Biochemist: The target is a KTSC domain-containing protein from Bifidobacterium: MSGRYSLPDGIGVPYHVPISDTESDLHIQVGDRFYGFVRESRLFDGRCEYTPLAPVGGYYEPVGDTQYPTLPEALAALADHLGDEDLKHRLEKES

The starting nanobody is: QVQLQESGGGLVQAGGSLRLSCAASGSSFILNSMGWYRQAPGKLRELVAAISSGGNTIYADSVKGRFTISRDNAKNTVYLQMNSLKAEDTAVYYCNALDIRGGRVYLYWGQGTQVTVSS

A model of the two together, with the target as the first chain:
């Protein structure tokens, strides 16, 4: 997946794990470690929405009540939820 | 809760085939995604293949055309048919599953099964 997302250096999406015909859970990697999931949902009109998923004691759940129009925005919300101000700032600067 | 049990690993000569199986127990629901990851010594764990309950698949580029993932939803079991095996396929193979209920993602891993491909 090259060039699909406008992400800062060191942040990647190595895998899109399919969960249905229209949704995948994107594995987010920061450096050498798994950071979390963002769900990519393809809408009827072809646009995608992104839902950040934060860890909660044995599962992952959506952060907030909103879907985001871009991956960087969703990931910034995840970073904010996790208290990672540096990554949040980097992501907001990029998009 | 949900437990994943791999089987089918072992020692095989290059060019040979193996079939891995992974059965999920402890769930009455069809799992949204099941798949296989592998980890070779000194390397990061990498996705090999994954399949949704509806049959959508992905494969690592290194295994396309040689490996086939399939599942039996009634048994909550995923299979990996590995053909034309190469030395670089040597790794511990881990079963993985995602169960999505009420917006929550429950993530499960098996204990791993060793696949060793000899020349």
């Amino acid at each position: 997946m090259s060039g699909r997302y406008s992400l800062p250096d060191g942040i990647g999406v190595p895998y899109h794990v399919p969960i249905s015909d229209t949704e995948s859970d994107l594995h987010i990697q920061v450096g050498d470690r798994f950071y979390g999931f963002v769900r990519e949902s393809r809408l009827f009109d072809g646009r995608c929405e992104y839902t950040p998923l934060a860890p909660v004691g044995g599962y992952y759940e959506p952060v907030g009540d909103t879907q985001y129009p871009t991956l960087p925005e969703a990931l910034a919300a995840l970073a904010d939820h996790l208290g990672d101000e540096d990554l949040k700032h980097r992501l907001e600067k990029e998009s | 809760q949900v437990q994943l049990q791999e089987s089918g690993g072992g020692l095989v000569q290059a060019g040979g085939s193996l079939r891995l199986s992974c059965a999920a127990s402890g769930s009455s629901f069809i799992l949204n995604s099941m798949g296989w990851y592998r980890q070779a010594p000194g390397k990061l764990r990498e996705l090999v293949a994954a399949i949704s309950s509806g049959g959508n698949t992905i494969y690592a580029d290194s295994v396309k055309g040689r490996f086939t993932i399939s599942r039996d939803n009634a048994k909550n079991t995923v299979y990996l048919q590995m053909n034309s095996l190469k030395a670089e396929d040597t790794a511990v193979y881990y079963c993985n599953a995602l169960d999505i209920r009420g917006g929550r993602v429950y993530l499960y891993w098996g204990q791993g099964t060793q696949v060793t491909v000899s020349s």

Where do they meet?

Structural biologist: Along the target's Y15 to D25 stretch and around its strand at Y59 to P62. The binder's CDR2 covers target P18, while CDR3 pairs backbone to backbone with target Y60. Numbering is sequential along each chain. All structures and outcomes here are computed, not measured, and real binding may differ.

Biochemist: If the binder takes N32Y, G103V, V105I and Y106M, are they worth keeping?

Structural biologist: No, predicted binding declines sharply. Originally, binder V105 makes that backbone pairing and Y106 rests against target Y59, while N32 and G103 only graze the target. The candidate has no reliable placement, so I can't single out a cause.

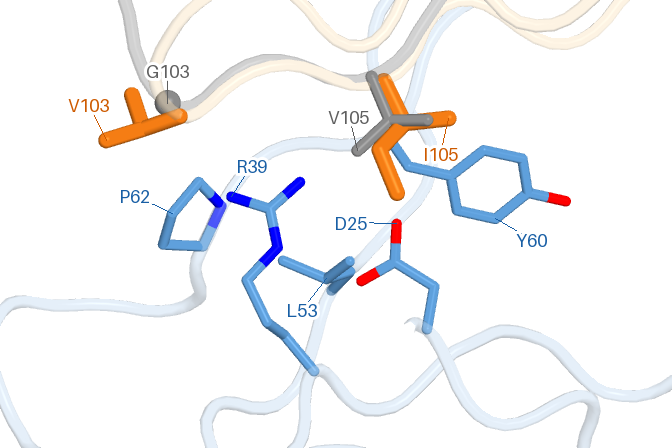
V105I and G103V near target R39, Y60 and P62, with old side chains gray, new ones orange and target residues blue. Each close-up shows one of several predicted models, with close polar atoms joined by dashes; the text goes by what most predictions agree on, which may be fewer bonds.

Biochemist: What do S33I, N56F, I58T and V105I do to binding?

Structural biologist: They weaken it greatly in the prediction. Binder S33 and N56 normally hydrogen bond to the target backbone at P18 and D21, and I58 leans on P18. Isoleucine and phenylalanine side chains cannot make such bonds, which may matter, but the new contacts are unresolved.

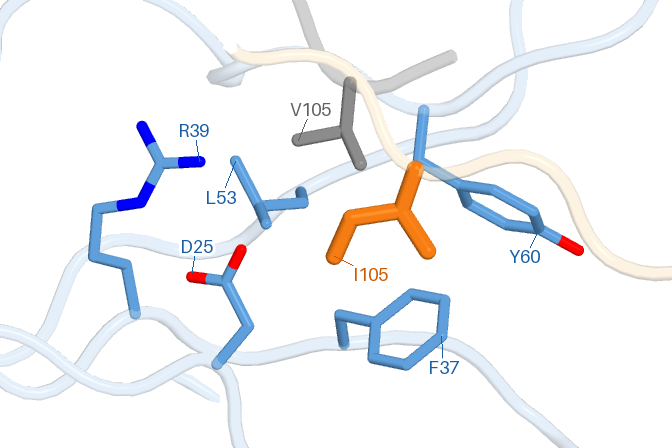
V105I beside target D25, F37 and Y60.

Biochemist: Would N32L, S52Y, I100R and L107W make the binder better?

Structural biologist: Probably not; it looks far worse, with no dependable pose. In the current lead, S52 sits against target P18 and I19, I100 against I19, and L107 against F37. Larger side chains could crowd these spots.

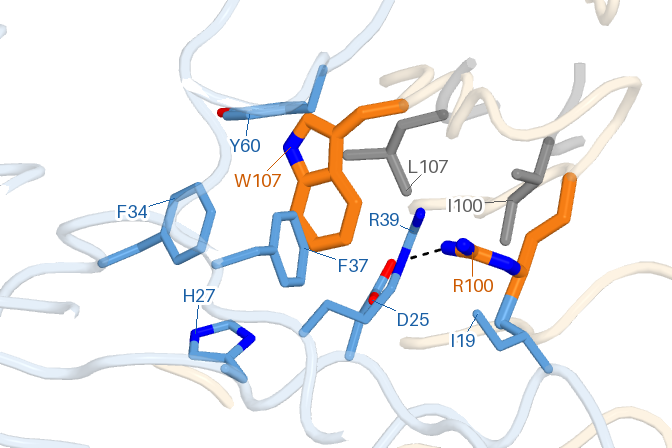
L107W and I100R near target I19, F37 and R39.

Biochemist: Does N32M alone render the binder less effective?

Structural biologist: Yes, far less effective, as modelled. This CDR1 asparagine only brushes target P18 and I19, yet with methionine no convincing complex forms. The contacts don't explain that; asparagine may help shape the loop.

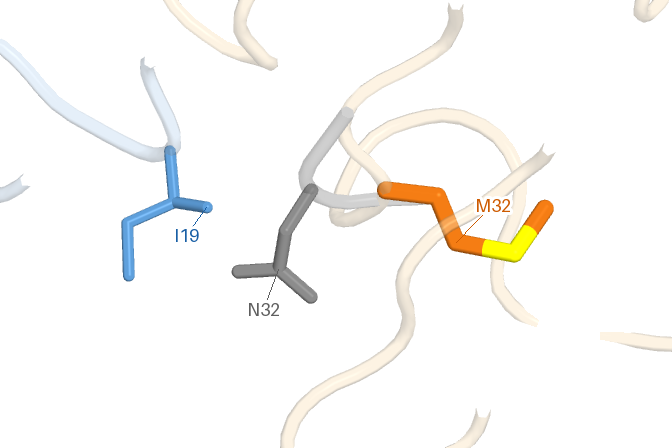
N32M beside target I19, overlaid on the earlier design's pose.

Biochemist: Would N32H, I58L, G103N and V105I bind better or worse than the current lead?

Structural biologist: Much worse, by prediction. Binder H32 remains peripheral, L58 shifts from target P18 to Y15, N103 meets P62, and I105 adds contact with D25, F37 and L53. But binder S33 and L47 lose hydrogen bonds to the target, and S52 leaves P18. The added packing apparently cannot make up for a loosened grip elsewhere.

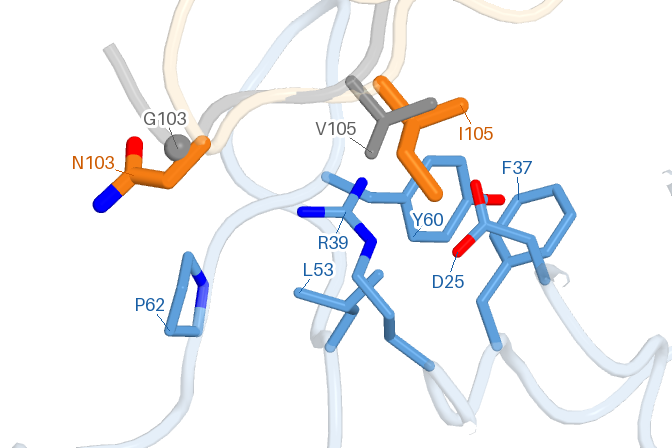
V105I and G103N near target F37, L53 and P62.

Biochemist: Is A50F worth adopting?

Structural biologist: No, computed binding drops steeply, and the binder finds no clear position. This CDR2 alanine lies just within reach of target V17 and P18. I infer there is too little room for a phenyl ring.

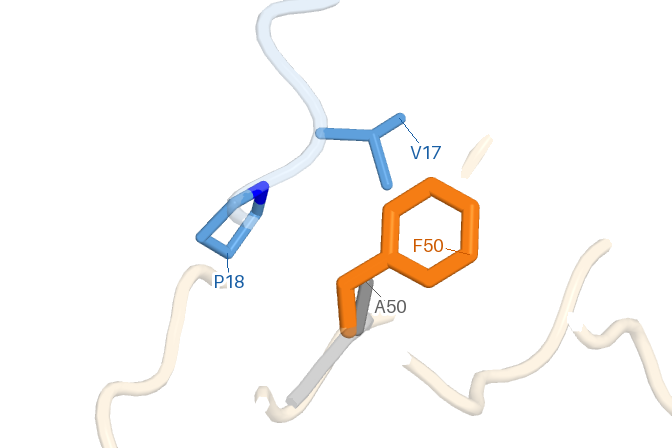
A50F by target V17 and P18, overlaid on the earlier design's pose.

Biochemist: What does R104L, in CDR3, do to binding?

Structural biologist: It is predicted to weaken it. The arginine lies against target Y59, hydrogen bonds to it and forms a salt bridge with E61. Leucine touches both residues but offers neither polar interaction, which probably accounts for the decline.

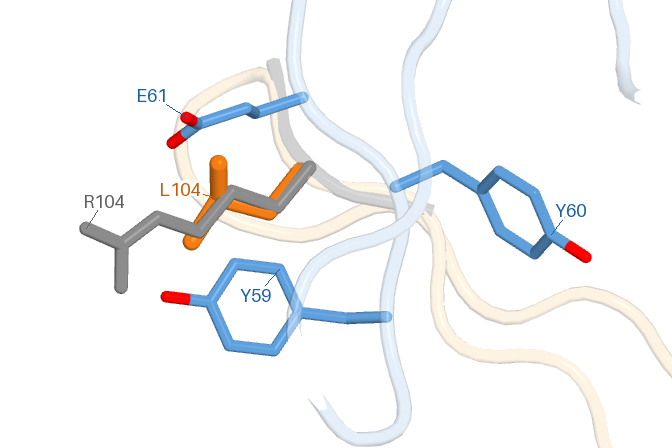
R104L beside target Y59 and E61.

Biochemist: Would S33M, N56H, Y106S and L107W improve the binder?

Structural biologist: Probably not; it looks far worse. Methionine removes the binder hydroxyl facing target P18, and serine removes the ring against target Y59. The contacts with target D21 and F37 could suffer too, but the pose is too uncertain to tell.

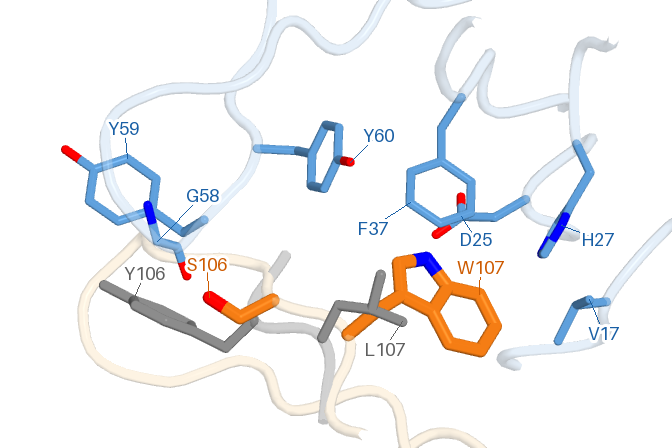
L107W and Y106S near target F37 and Y59, overlaid on the earlier design's pose.

Biochemist: Do T57L, I100L, V105T and Y106W make it less effective?

Structural biologist: No, about equally effective in the prediction, so the current lead stays. Binder L57 remains marginal, L100 touches target R39 as well as I19, and W106 keeps a ring against Y59. Binder T105 adds a hydrogen bond to target R39, while R104 loses its salt bridge. Gains and losses may cancel.

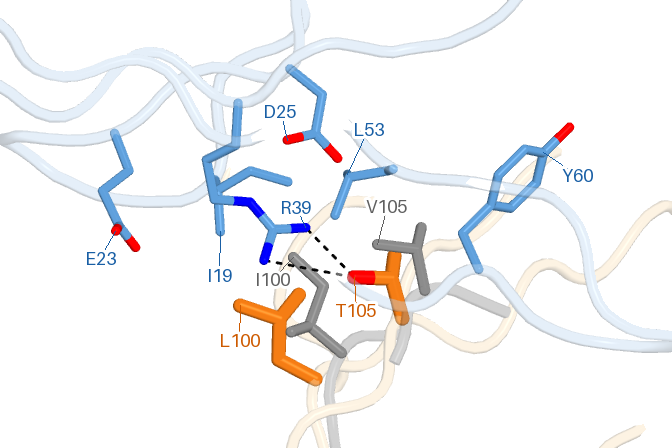
V105T and I100L near target I19, R39 and Y60.

Biochemist: Would S52Y, L98V, R104Q and Y106L bind better or worse?

Structural biologist: Far worse, as computed, with no trustworthy arrangement. The candidate enlarges binder S52 beside target P18, shortens L98 beside D25, and gives up the charge and the ring near Y59. Any of these could contribute.

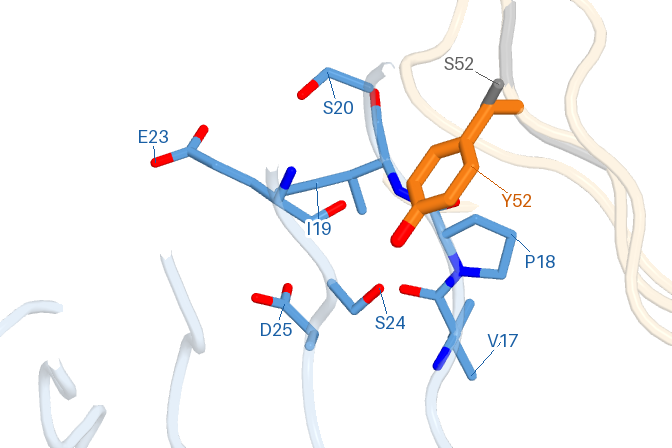
S52Y near target P18, I19 and S20, overlaid on the earlier design's pose.

Biochemist: Is N56T worth keeping?

Structural biologist: Not especially; predicted binding barely changes. Like asparagine, threonine touches target P18 and hydrogen bonds to D21, so it seems to fill the same role. Binder Y37 loses its hydrogen bond to target H27 at little apparent cost.

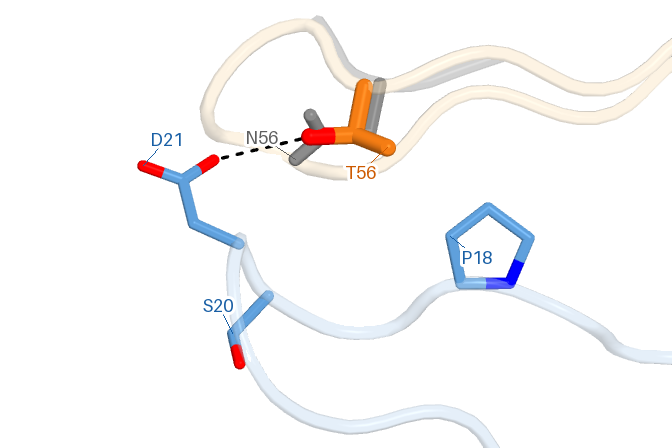
N56T beside target P18 and D21.

Biochemist: What does Y106N do on its own?

Structural biologist: It greatly weakens modelled binding, leaving the complex ill defined. Asparagine cannot supply tyrosine's broad face against target Y59. An aromatic ring seems important here, since the tryptophan candidate holds up and those with methionine, serine or leucine do not.

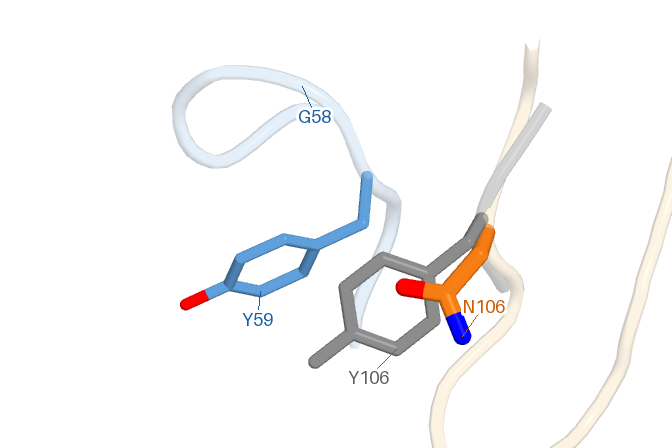
Y106N beside target G58 and Y59.

Biochemist: Would N32W make the binder better?

Structural biologist: Probably not; it looks far worse, and its placement is doubtful. Despite asparagine's faint contact with target P18 and I19, every replacement tried is larger and every such candidate fares badly. That suggests limited space or a role in loop shape.

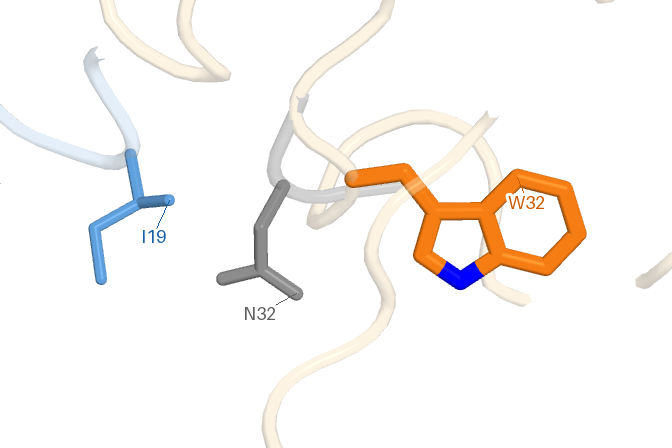
N32W beside target I19, overlaid on the earlier design's pose.

Biochemist: Do S33W, N56K, I58G and V105Q render it less effective?

Structural biologist: Yes, far less, in the prediction. Tryptophan replaces the small serine bonded to target P18, and glycine removes a side chain covering that proline. With no settled pose, I can't say whether the bonds to target D21 and Y60 survive, or which substitution is responsible.

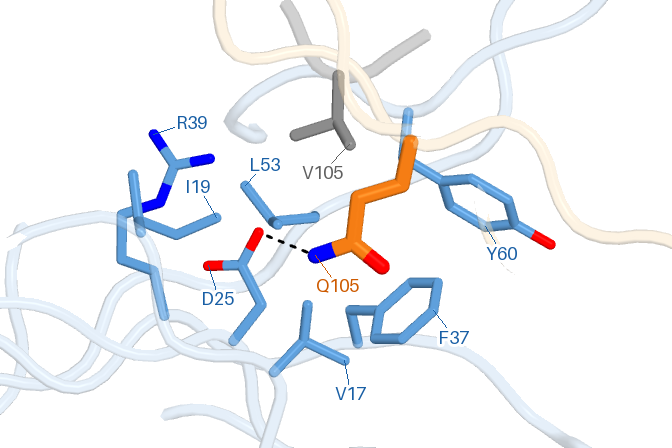
V105Q near target D25, R39 and Y60.

Biochemist: Would G103R bind better or worse than the current lead?

Structural biologist: Better, by prediction, and it becomes the current lead. Glycine hardly reaches target Y60 to P62. Arginine lies along P62, hydrogen bonds to the G64 backbone and forms a salt bridge with D65. Its length and positive charge seem to suit this acidic loop, outweighing the loss of binder R104's salt bridge to target E61.

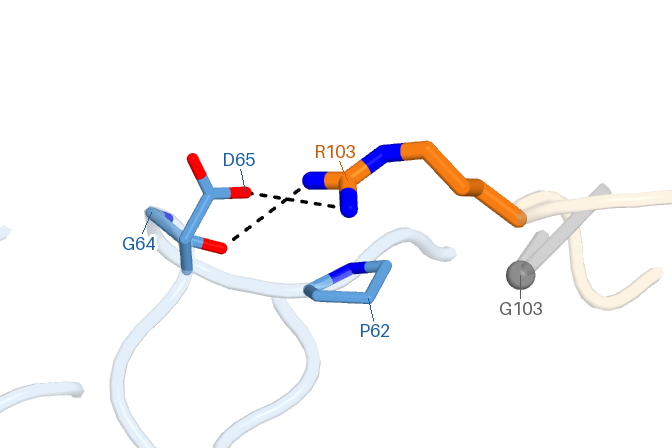
G103R beside target P62, G64 and D65.

Biochemist: If V105T is added to that, is it worth keeping?

Structural biologist: Yes, predicted binding improves, and it is carried forward. Threonine resembles valine in shape and keeps the backbone pairing with target Y60, but its hydroxyl can also hydrogen bond to target R39, a likely source of the gain. Binder L107 now meets target Y60 and pairs with the G58 backbone, while I100 eases away from I19. The earlier candidate with T105 only breaks even, perhaps because of its other substitutions.

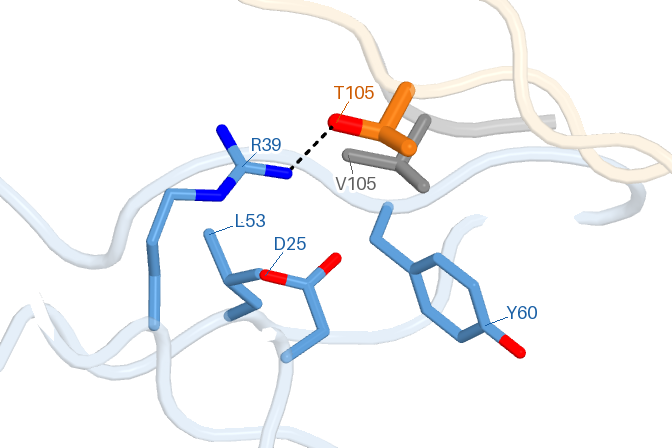
V105T beside target R39 and Y60.

Biochemist: What do N56R, T57A, I58N and I100V do to binding?

Structural biologist: They strengthen it in the prediction, and all are kept. Where binder N56 bonds only to the target's D21 backbone, R56 lies against P18 and hydrogen bonds to S24 and the backbone of S20, D21 and E23. Binder N58 keeps isoleucine's contact with target P18 and swaps packing against H16 for a bond to its backbone. Binder A57 and V100 stay peripheral. The richer polar network is a plausible reason, though no substitution is isolated.

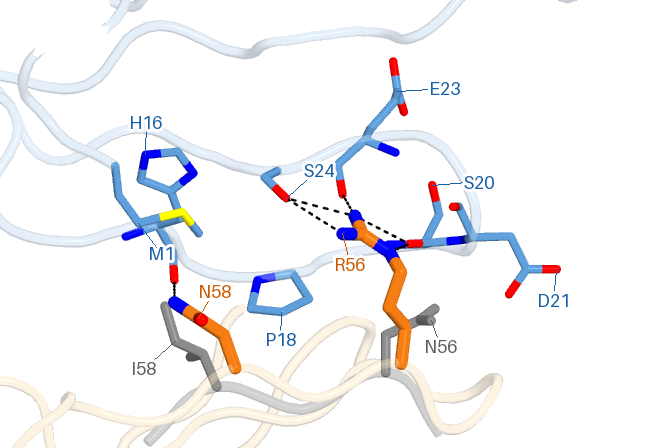
N56R and I58N near target H16, P18, D21 and S24.

Biochemist: Which design is best overall?

Structural biologist: That one, combining G103R and V105T with N56R, T57A, I58N and I100V. It is predicted to bind far better than the start, with a confidently modelled interface.

Its sequence is: QVQLQESGGGLVQAGGSLRLSCAASGSSFILNSMGWYRQAPGKLRELVAAISSGGRANYADSVKGRFTISRDNAKNTVYLQMNSLKAEDTAVYYCNALDVRGRRTYLYWGQGTQVTVSS

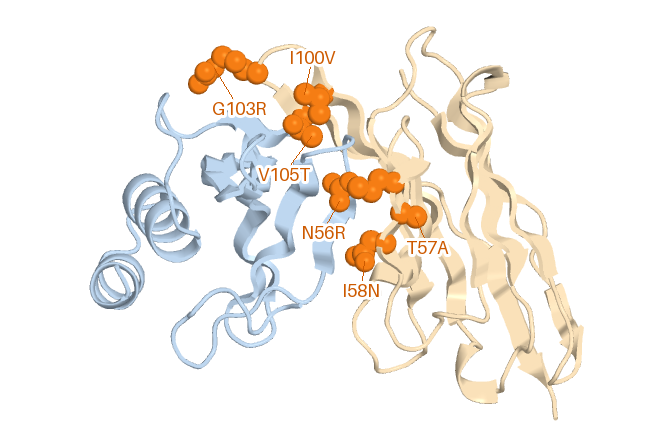
The final complex, with the target pale blue, the binder pale orange and side chains that differ from the start as orange spheres.

Biochemist: So what does this target want from a binder?

Structural biologist: The predictions favor a grip on two regions. Around target H16 to S24, they favor small serines at binder positions 33 and 52 beside P18, with hydrogen-bonding side chains at 56 and 58. Arginine and asparagine serve there in the best design, though that evidence comes from grouped substitutions.

Along target Y59 to D65, they favor arginine at binder 103 to reach D65, threonine at 105 to engage R39 while its backbone pairs with Y60, and an aromatic ring at 106 against Y59. Arginine is preferred over leucine at binder 104, and L107 rests against target Y60.

They disfavor stripping the ring from binder 106 and adding bulk at 32 or 50, and possibly at 33 or 52. A residue that scarcely contacts the target may offer room for a new interaction, as 103 does, or be best left alone, like 32 and 50.